Biochemist: Which surface of the target, a DUF1579 domain-containing protein from Sphingopyxis, does this minibinder cover?

The target sequence is MGGGGLIAPATPAESPSLAAWHGSWSGAGEAFGKPATATLEIAPGEGGATSLAYRLSIDGTPPVHYSAEADYGLDTKGRVSGKWTDSYGRTRPVSGGIEGPVWWTHWGSADVEIGRSTYALDTDGTLTVSDSVLQADGGWRVFAVLHYRRNKG

The starting binder is MSIKELFLSQATEEEKEFIRNSNADTQEDQDEALRILARQARKIAELAAENEGFRGEGAREFARAKKNGELNVVVLLSLFPELKEKLQ

Predicted starting complex, target first:
Amino acid sequence: MGGGGLIAPATPAESPSLAAWHGSWSGAGEAFGKPATATLEIAPGEGGATSLAYRLSIDGTPPVHYSAEADYGLDTKGRVSGKWTDSYGRTRPVSGGIEGPVWWTHWGSADVEIGRSTYALDTDGTLTVSDSVLQADGGWRVFAVLHYRRNKG
Amino acid sequence: MSIKELFLSQATEEEKEFIRNSNADTQEDQDEALRILARQARKIAELAAENEGFRGEGAREFARAKKNGELNVVVLLSLFPELKEKLQ
């Protein structure tokens, strides 16, 4: 039997978890129509939680830098909840879930803007993160897509 | 009238059926739930702006939450626990 990809699949008898997303990741892509690079550190936290640290750099004159930290809980049904605190000092509650190789989150509010992020694992060991906002016509407009690879270590 | 009853008062029959029947465990269903709830919130805000007699506990709670930017996705999805899987 040949070896699997970079991450062994979870056994079917186990509860949903974010363990497949754990790692130190470096990514590149676009944000707001400009080239961007980012890092994600996703690790186990206390009490079965998952911690996430995000650093983003968007090309520009001057470049735009954004960072955030989050802690996520997961219930036995694969529902995700947490808080996202960013470099502007804002803390936002987050709701989401896991469906196969896709972990999604929703953020924001109806009176400002509702957003969605998807963290999709590919079988070749890459991670694609897409960020979108809900439009008035009911569609989702993507404003950032970055493709990450796990760092060695 | 509660804030939940206020949202339901702006729901179409199709939206009510989705709320009753959806498990909301998938990304697609949670996307649809938030699309529906955002539309209802916009309609409530429009009605409140046009009707000074628009009152009651739900209307006051909605107005405060809207003014403070607190109609967040967690609050919206919590209005309808039936959008989450429930064990009997």
């Amino acid at each position: 039997m040949g070896g699997g990809g970079l991450i062994a699949p979870a056994t079917p008898a186990e509860s949903p978890s974010l363990a497949a997303w754990h790692g130190s990741w470096s990514g590149a892509g676009e944000a707001f129509g400009k080239p961007a690079t980012a890092t994600l550190e996703i690790a186990p936290g206390e009490g079965g939680a998952t911690s996430l640290a995000y650093r983003l750099s968007i090309d520009g004159t001057p470049p735009v830098h954004y960072s955030a930290e989050a802690d996520y809980g997961l219930d036995t049904k694969g529902r995700v909840s947490g808080k996202w605190t960013d470099s502007y000092g804002r803390t936002r509650p987050v709701s989401g879930g896991i469906e196969g190789p896709v972990w999604w989150t929703h953020w924001g509010s109806a009176d400002v803007e509702i957003g969605r992020s998807t963290y999709a694992l590919d079988t070749d060991g890459t991670l694609t993160v897409s960020d979108s906002v809900l439009q008035a016509d009911g569609g989702w407009r993507v404003f950032a897509v970055l493709h990450y690879r796990r760092n060695k270590g | 009238m509660s804030i939940k009853e206020l949202f339901l008062s702006q729901a179409t029959e199709e939206e009510k059926e989705f709320i009753r029947n959806s498990n909301a465990d998938t990304q697609e269903d949670q996307d649809e739930a938030l699309r529906i709830l955002a539309r209802q919130a916009r309609k409530i805000a429009e009605l409140a702006a046009e009707n000074e007699g628009f009152r009651g506990e739900g209307a006051r709670e909605f107005a405060r939450a809207k003014k403070n930017g607190e109609l967040n996705v967690v609050v919206l999805l919590s209005l309808f626990p039936e959008l989450k899987e429930k064990l009997q």

Structural biologist: A face of beta strands bearing the target's Trp104, His106 and Arg116, plus neighbouring loops. All structures and binding effects here are computed, not measured.

Biochemist: Take Gln27Ala+Val73Tyr. The binder's Gln27 contacts target Glu99 and Trp104; its Val73 rests on target His106, Trp107 and Ile114 and makes a backbone hydrogen bond with Gly108. How does predicted affinity change?

Structural biologist: It falls sharply, with no reliable binding pose. Alanine may lose contacts, or tyrosine may crowd valine's site.

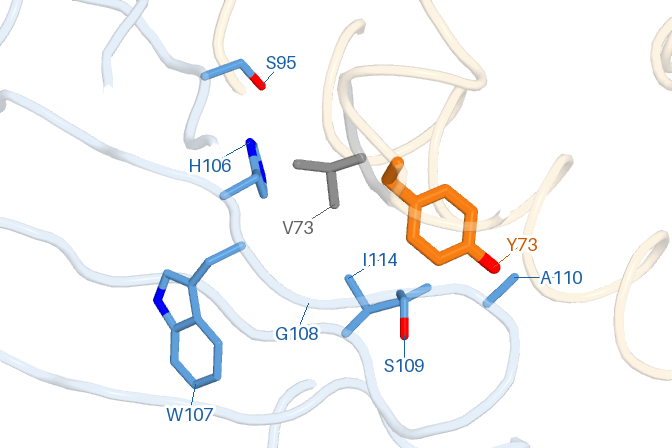
Val73Tyr near target His106, Trp107 and Ile114, with the old side chain gray, the new orange and target residues blue. In every panel, a dashed line is a polar contact in that particular model; a bond that most other predictions lack is treated as absent in the text.

Biochemist: Would Gln27Trp+Lys66Tyr+Val74Trp help or hurt? Gln27 lies against target Trp104, Lys66 grazes Asp111, and Val74 sits on Pro93 and Val94.

Structural biologist: Hurt badly, the prediction says. No convincing complex forms, perhaps because the aromatic rings need too much room.

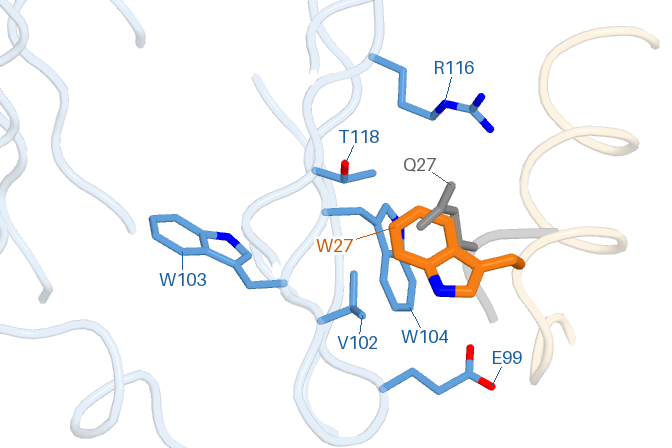
Gln27Trp near target Glu99, Trp104 and Arg116.

Biochemist: Leu71 hydrogen-bonds to target Ala110, backbone to backbone, and Leu87 brushes target Lys77. Briefly: Leu71Ala+Leu87Arg and predicted binding?

Structural biologist: Severely impaired in the model, with placement uncertain. Alanine can make the same backbone bond, so the contacts don't explain this.

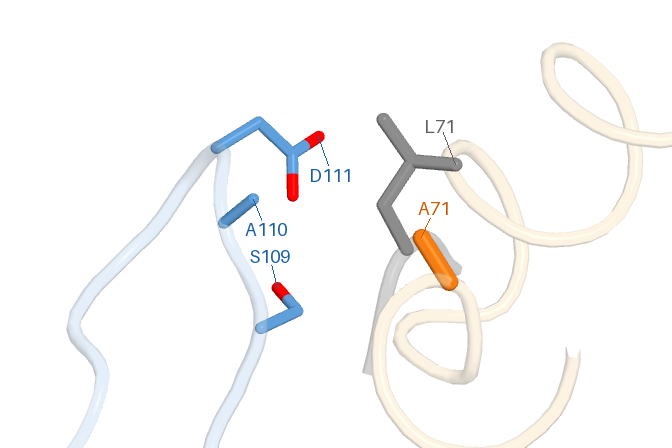
Leu71Ala near target Ser109, Ala110 and Asp111.

Biochemist: Is Val73Trp+Glu85Trp expected to increase affinity? Val73 sits against target His106, Trp107 and Ile114; Glu85 has no stable partner.

Structural biologist: No, a decrease is expected. Trp85 reaches target Arg79. Trp73 keeps the Gly108 bond and Ile114 contact but trades His106 and Trp107 for the Gly108–Ala110 loop, suggesting it outgrows valine's niche.

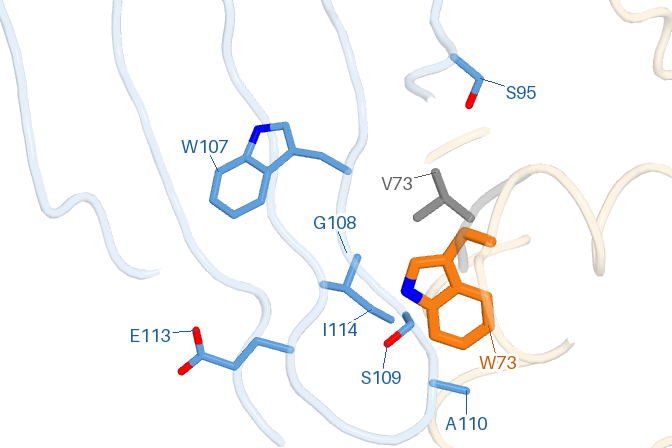
Val73Trp near target Trp107, Gly108 and Ile114.

Biochemist: Arg35 hydrogen-bonds to the backbone of target Gly138, and Glu70 skims Asp111. Is the target predicted to be bound less tightly after Arg35Tyr+Glu70Leu?

Structural biologist: Yes, far less tightly by prediction, with no dependable pose. Tyrosine may be unable to reproduce arginine's flexible reach to that backbone.

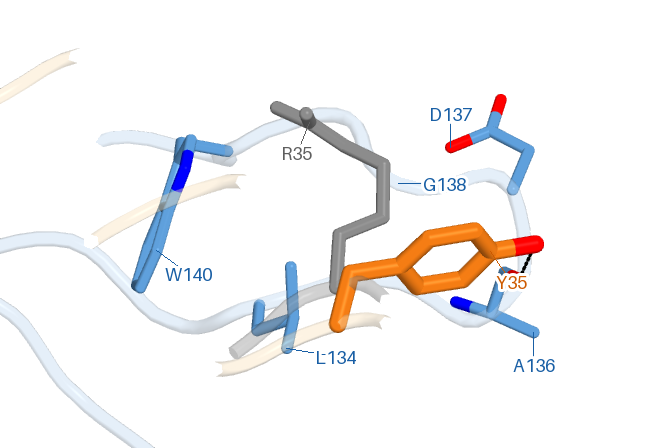
Arg35Tyr near target Leu134, Gly138 and Trp140.

Biochemist: Phe54 has no lasting target contact, and Lys66 just reaches target Asp111. Going by predicted binding, is Phe54Leu+Lys66Arg worth synthesizing?

Structural biologist: Likely, since predicted binding improves; it becomes the best design so far. Leu54 stays off the target, Arg66 and Leu71 settle against Asp111, and Val74 adds Ser95. Arginine's broad positive group may suit the aspartate, though neither substitution is tested alone.

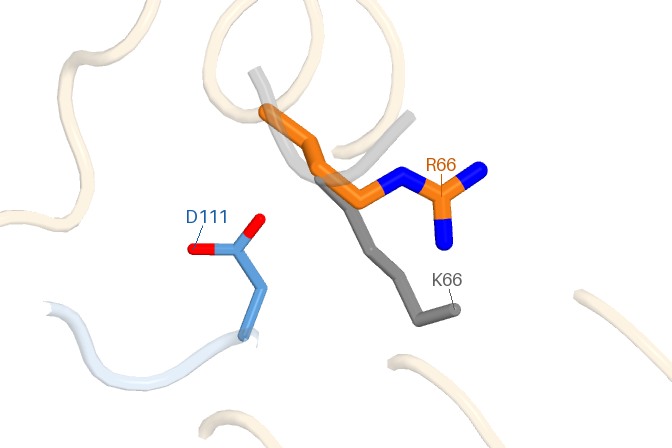
Lys66Arg beside target Asp111.

Biochemist: On that background, describe the predicted change from Gln30Tyr+Arg35Val. Gln30 hydrogen-bonds to target Trp104; Arg35 bonds to Gly138 and leans on Leu134.

Structural biologist: Predicted affinity drops steeply, and the docking becomes unreliable. Both hydrogen bonds are plausibly lost, as tyrosine has different geometry and valine's side chain offers no donor.

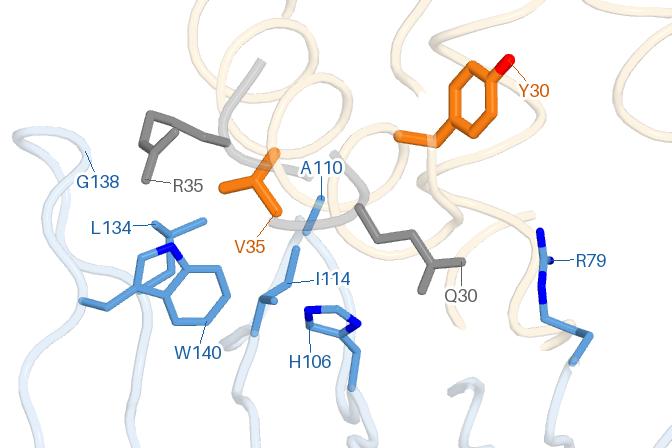
Gln30Tyr+Arg35Val overlaid on the earlier design's pose, near target His106, Leu134 and Gly138.

Biochemist: Would Thr26Tyr+Asp31Trp+Arg66Lys help or hurt? Thr26 grazes target Glu99 and Trp104, and Arg66 meets Asp111. Asp31 forms a salt bridge with Arg116, hydrogen-bonds to His106 and touches Trp140.

Structural biologist: Hurt greatly, in a prediction that finds no trustworthy pose. I suspect Trp31, which puts uncharged bulk where a small carboxylate satisfies two polar partners.

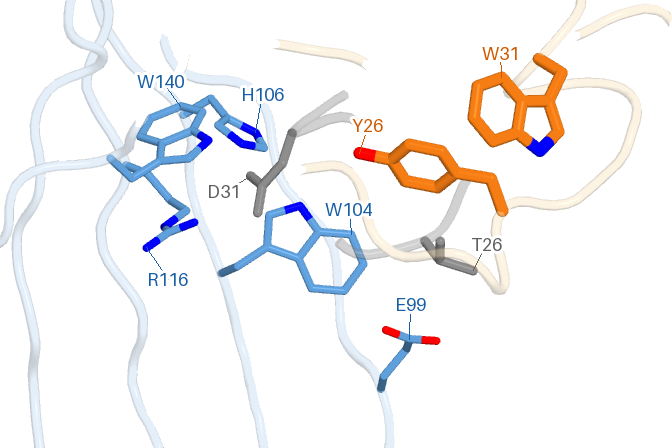
Asp31Trp+Thr26Tyr overlaid on the earlier design's pose, near target Glu99, His106 and Arg116.

Biochemist: Gln27 and Gln30 both lie against target Trp104, and Arg35 against Leu134 and Gly138. Briefly: Gln27Asn+Gln30Lys+Arg35Leu and modelled binding?

Structural biologist: Predicted to suffer heavily, without a settled complex. Shortening Gln27, charging position 30 or removing arginine's hydrogen bond could each contribute.

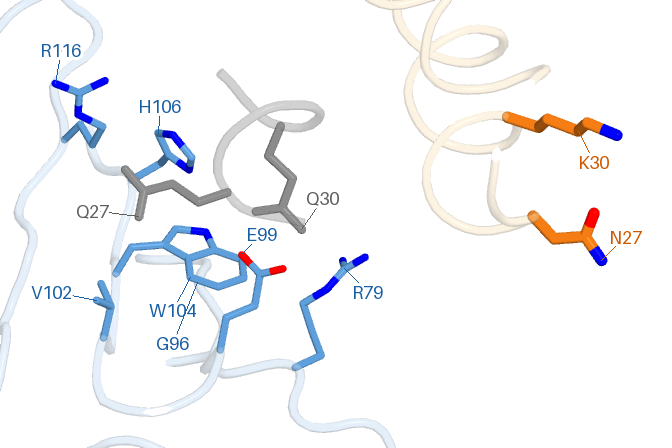
Gln27Asn+Gln30Lys overlaid on the earlier design's pose, near target Trp104, His106 and Arg116.

Biochemist: Is Val74Gly+Leu77Arg expected to increase affinity? Val74 covers target Pro93, Val94 and Ser95; the binder's Leu77 brushes Ser95 and His106.

Structural biologist: No, a large decrease is expected, and the binder's position is unresolved. Glycine removes packing and may loosen the helix, while arginine may be hard to accommodate.

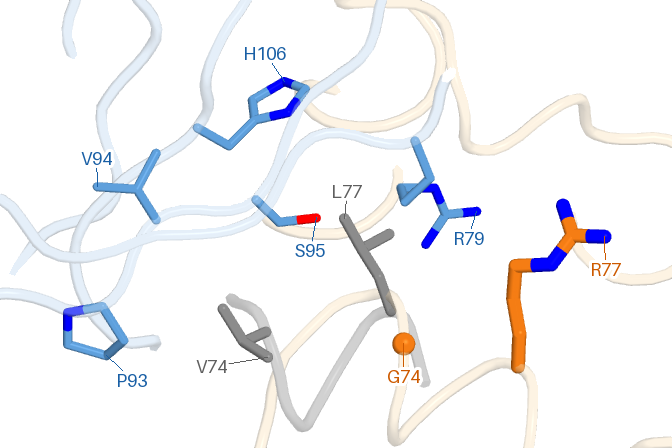
Val74Gly+Leu77Arg overlaid on the earlier design's pose, near target Pro93, Ser95 and His106.

Biochemist: Is the target expected to be bound less tightly after Val73Leu+Val74Met? These valines nestle against the target's His106–Trp107 and Pro93–Ser95 stretches, respectively.

Structural biologist: Yes, much less tightly in the model, which cannot place this mutant reliably. Both replacements are hydrophobic but longer, so shape probably matters here.

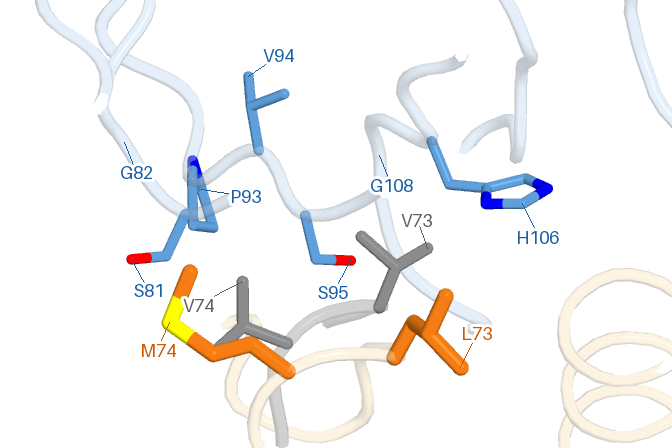
Val73Leu+Val74Met near target Pro93, Ser95 and His106.

Biochemist: Neither Ala48 nor Pro81 touches the target steadily. Is Ala48Ile+Pro81Ala worth synthesizing?

Structural biologist: Probably: predicted affinity rises, making this the best design so far. Neither new residue engages the target, and packing against target Asp111 and Val94 is actually lost, so contacts don't explain the gain. The binder's own fold might benefit.

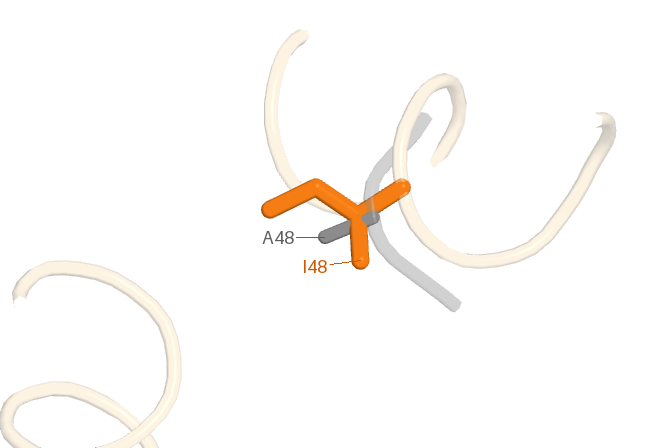
Ala48Ile, with no target residue close enough to draw.

Biochemist: From there, describe the predicted effect of Thr26His+Leu34Gln+Arg35Tyr. Thr26 rests on target Glu99, Leu34 on His106, and Arg35 on Leu134 and Gly138.

Structural biologist: Predicted affinity falls a long way. His26 only skims Glu99 and Trp104, Gln34 still meets His106, and Tyr35 adds Asp137. However, the binder's Arg42 loses its hydrogen bond to the target's Ala136 backbone, so tyrosine may disturb the fit along that loop.

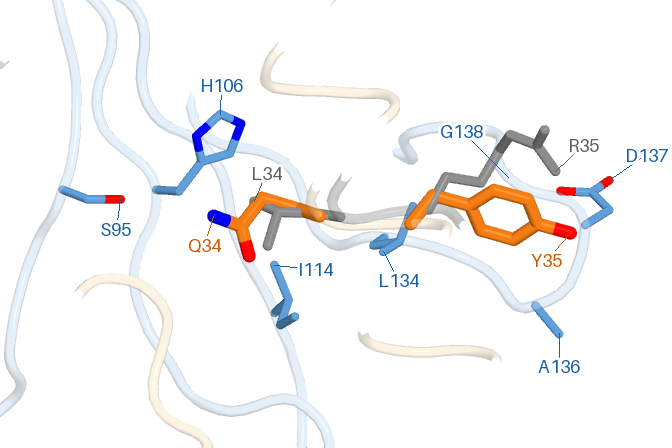
Arg35Tyr+Leu34Gln near target His106, Leu134 and Gly138.

Biochemist: Would Ala38Glu+Val73Gln+Val74Ser help or hurt? Ala38 lightly touches target Ile114 and Leu134, Val73 occupies its His106–Trp107–Ile114 niche, and Val74 meets Pro93.

Structural biologist: It is predicted to hurt considerably. Gln73 gains hydrogen bonds to target Ser95 and the Pro93 and His106 backbones but leaves Ile114. Ser74 disengages, and Glu38 presses against Ala110 and Leu134. The new bonds probably cannot repay lost hydrophobic packing and a charge beside nonpolar residues.

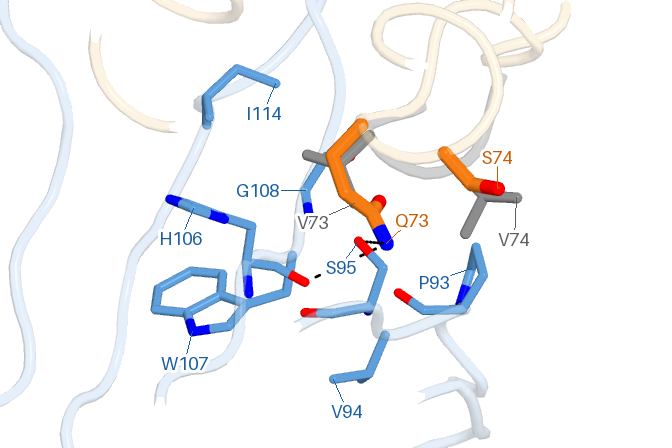
Val73Gln+Val74Ser near target Pro93, Ser95 and His106.

Biochemist: Gln30 packs against and hydrogen-bonds to target Trp104; Arg66 now only grazes Asp111. Briefly: Gln30Leu+Arg66Lys and computed binding?

Structural biologist: Impaired, by prediction. Lys66 contacts Asp111, and Leu30 keeps the Trp104 packing without the hydrogen bond, whose loss is the likelier cause of the decline.

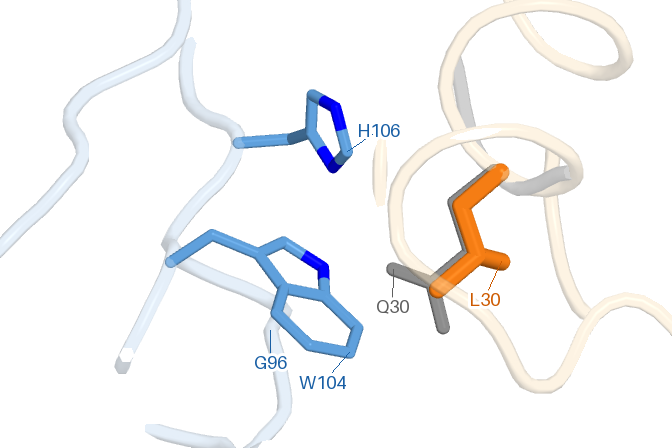
Gln30Leu near target Gly96, Trp104 and His106.

Biochemist: Is Ala41Val+Asn51Gly+Leu83Asn expected to increase affinity? Ala41 just reaches target Ala110; the other two have no steady target contact.

Structural biologist: Yes, an increase is expected, and this mutant is kept. Val41 sits against Ala110, perhaps filling a small nonpolar gap, although Arg35 leaves Leu134. Gly51 and Asn83 stay off the target but could contribute indirectly.

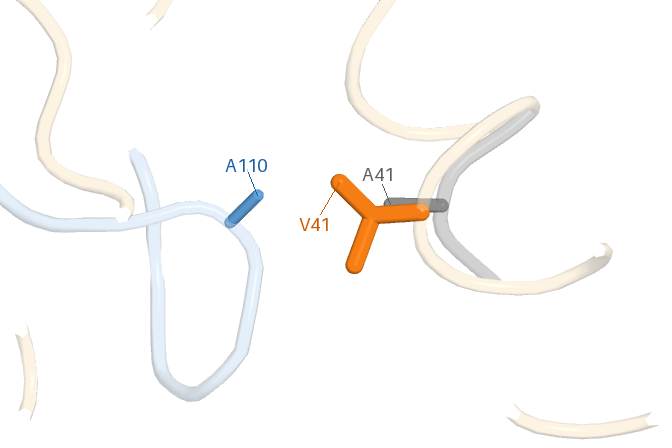
Ala41Val beside target Ala110.

Biochemist: Which design is best overall?

Structural biologist: That one, carrying Ala41Val+Ala48Ile+Asn51Gly+Phe54Leu+Lys66Arg+Pro81Ala+Leu83Asn. It is predicted to bind far better than the start, with a confidently modelled interface.

Its sequence is MSIKELFLSQATEEEKEFIRNSNADTQEDQDEALRILARQVRKIAELIAEGEGLRGEGAREFARARKNGELNVVVLLSLFAENKEKLQ

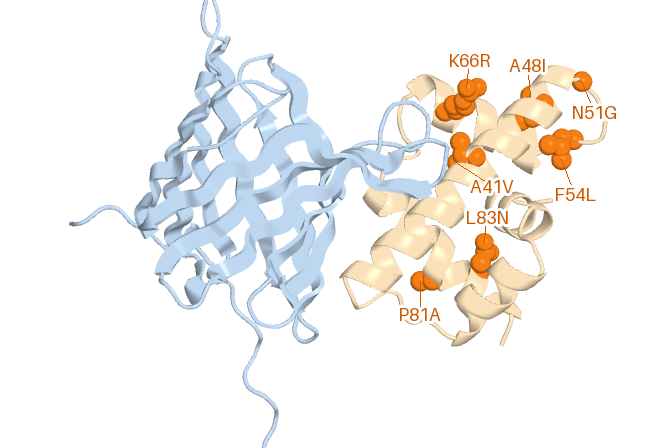
The whole final complex, target pale blue and binder pale orange, with side chains differing from the start as orange spheres.

Biochemist: So what does this target want from a binder?

Structural biologist: The predictions favor glutamines at binder positions 27 and 30 against target Trp104, and a small acid at 31 for His106 and Arg116. They favor Leu34 on His106, and arginines at 35 and 42 reaching Gly138 and Ala136. Compact valines suit position 73 against His106, Trp107 and Ile114, position 74 against Pro93, and possibly 41 against Ala110. The backbones of binder residues 71 and 73 pair with target Ala110 and Gly108.

The predictions disfavor longer or polar replacements for Val73 and Val74, and replacing Gln30, Asp31 or Arg35. Every mutant combines substitutions, so these individual preferences are inferences, but all the predicted gains come from leaving the central contact residues intact and changing the rim or positions away from the target.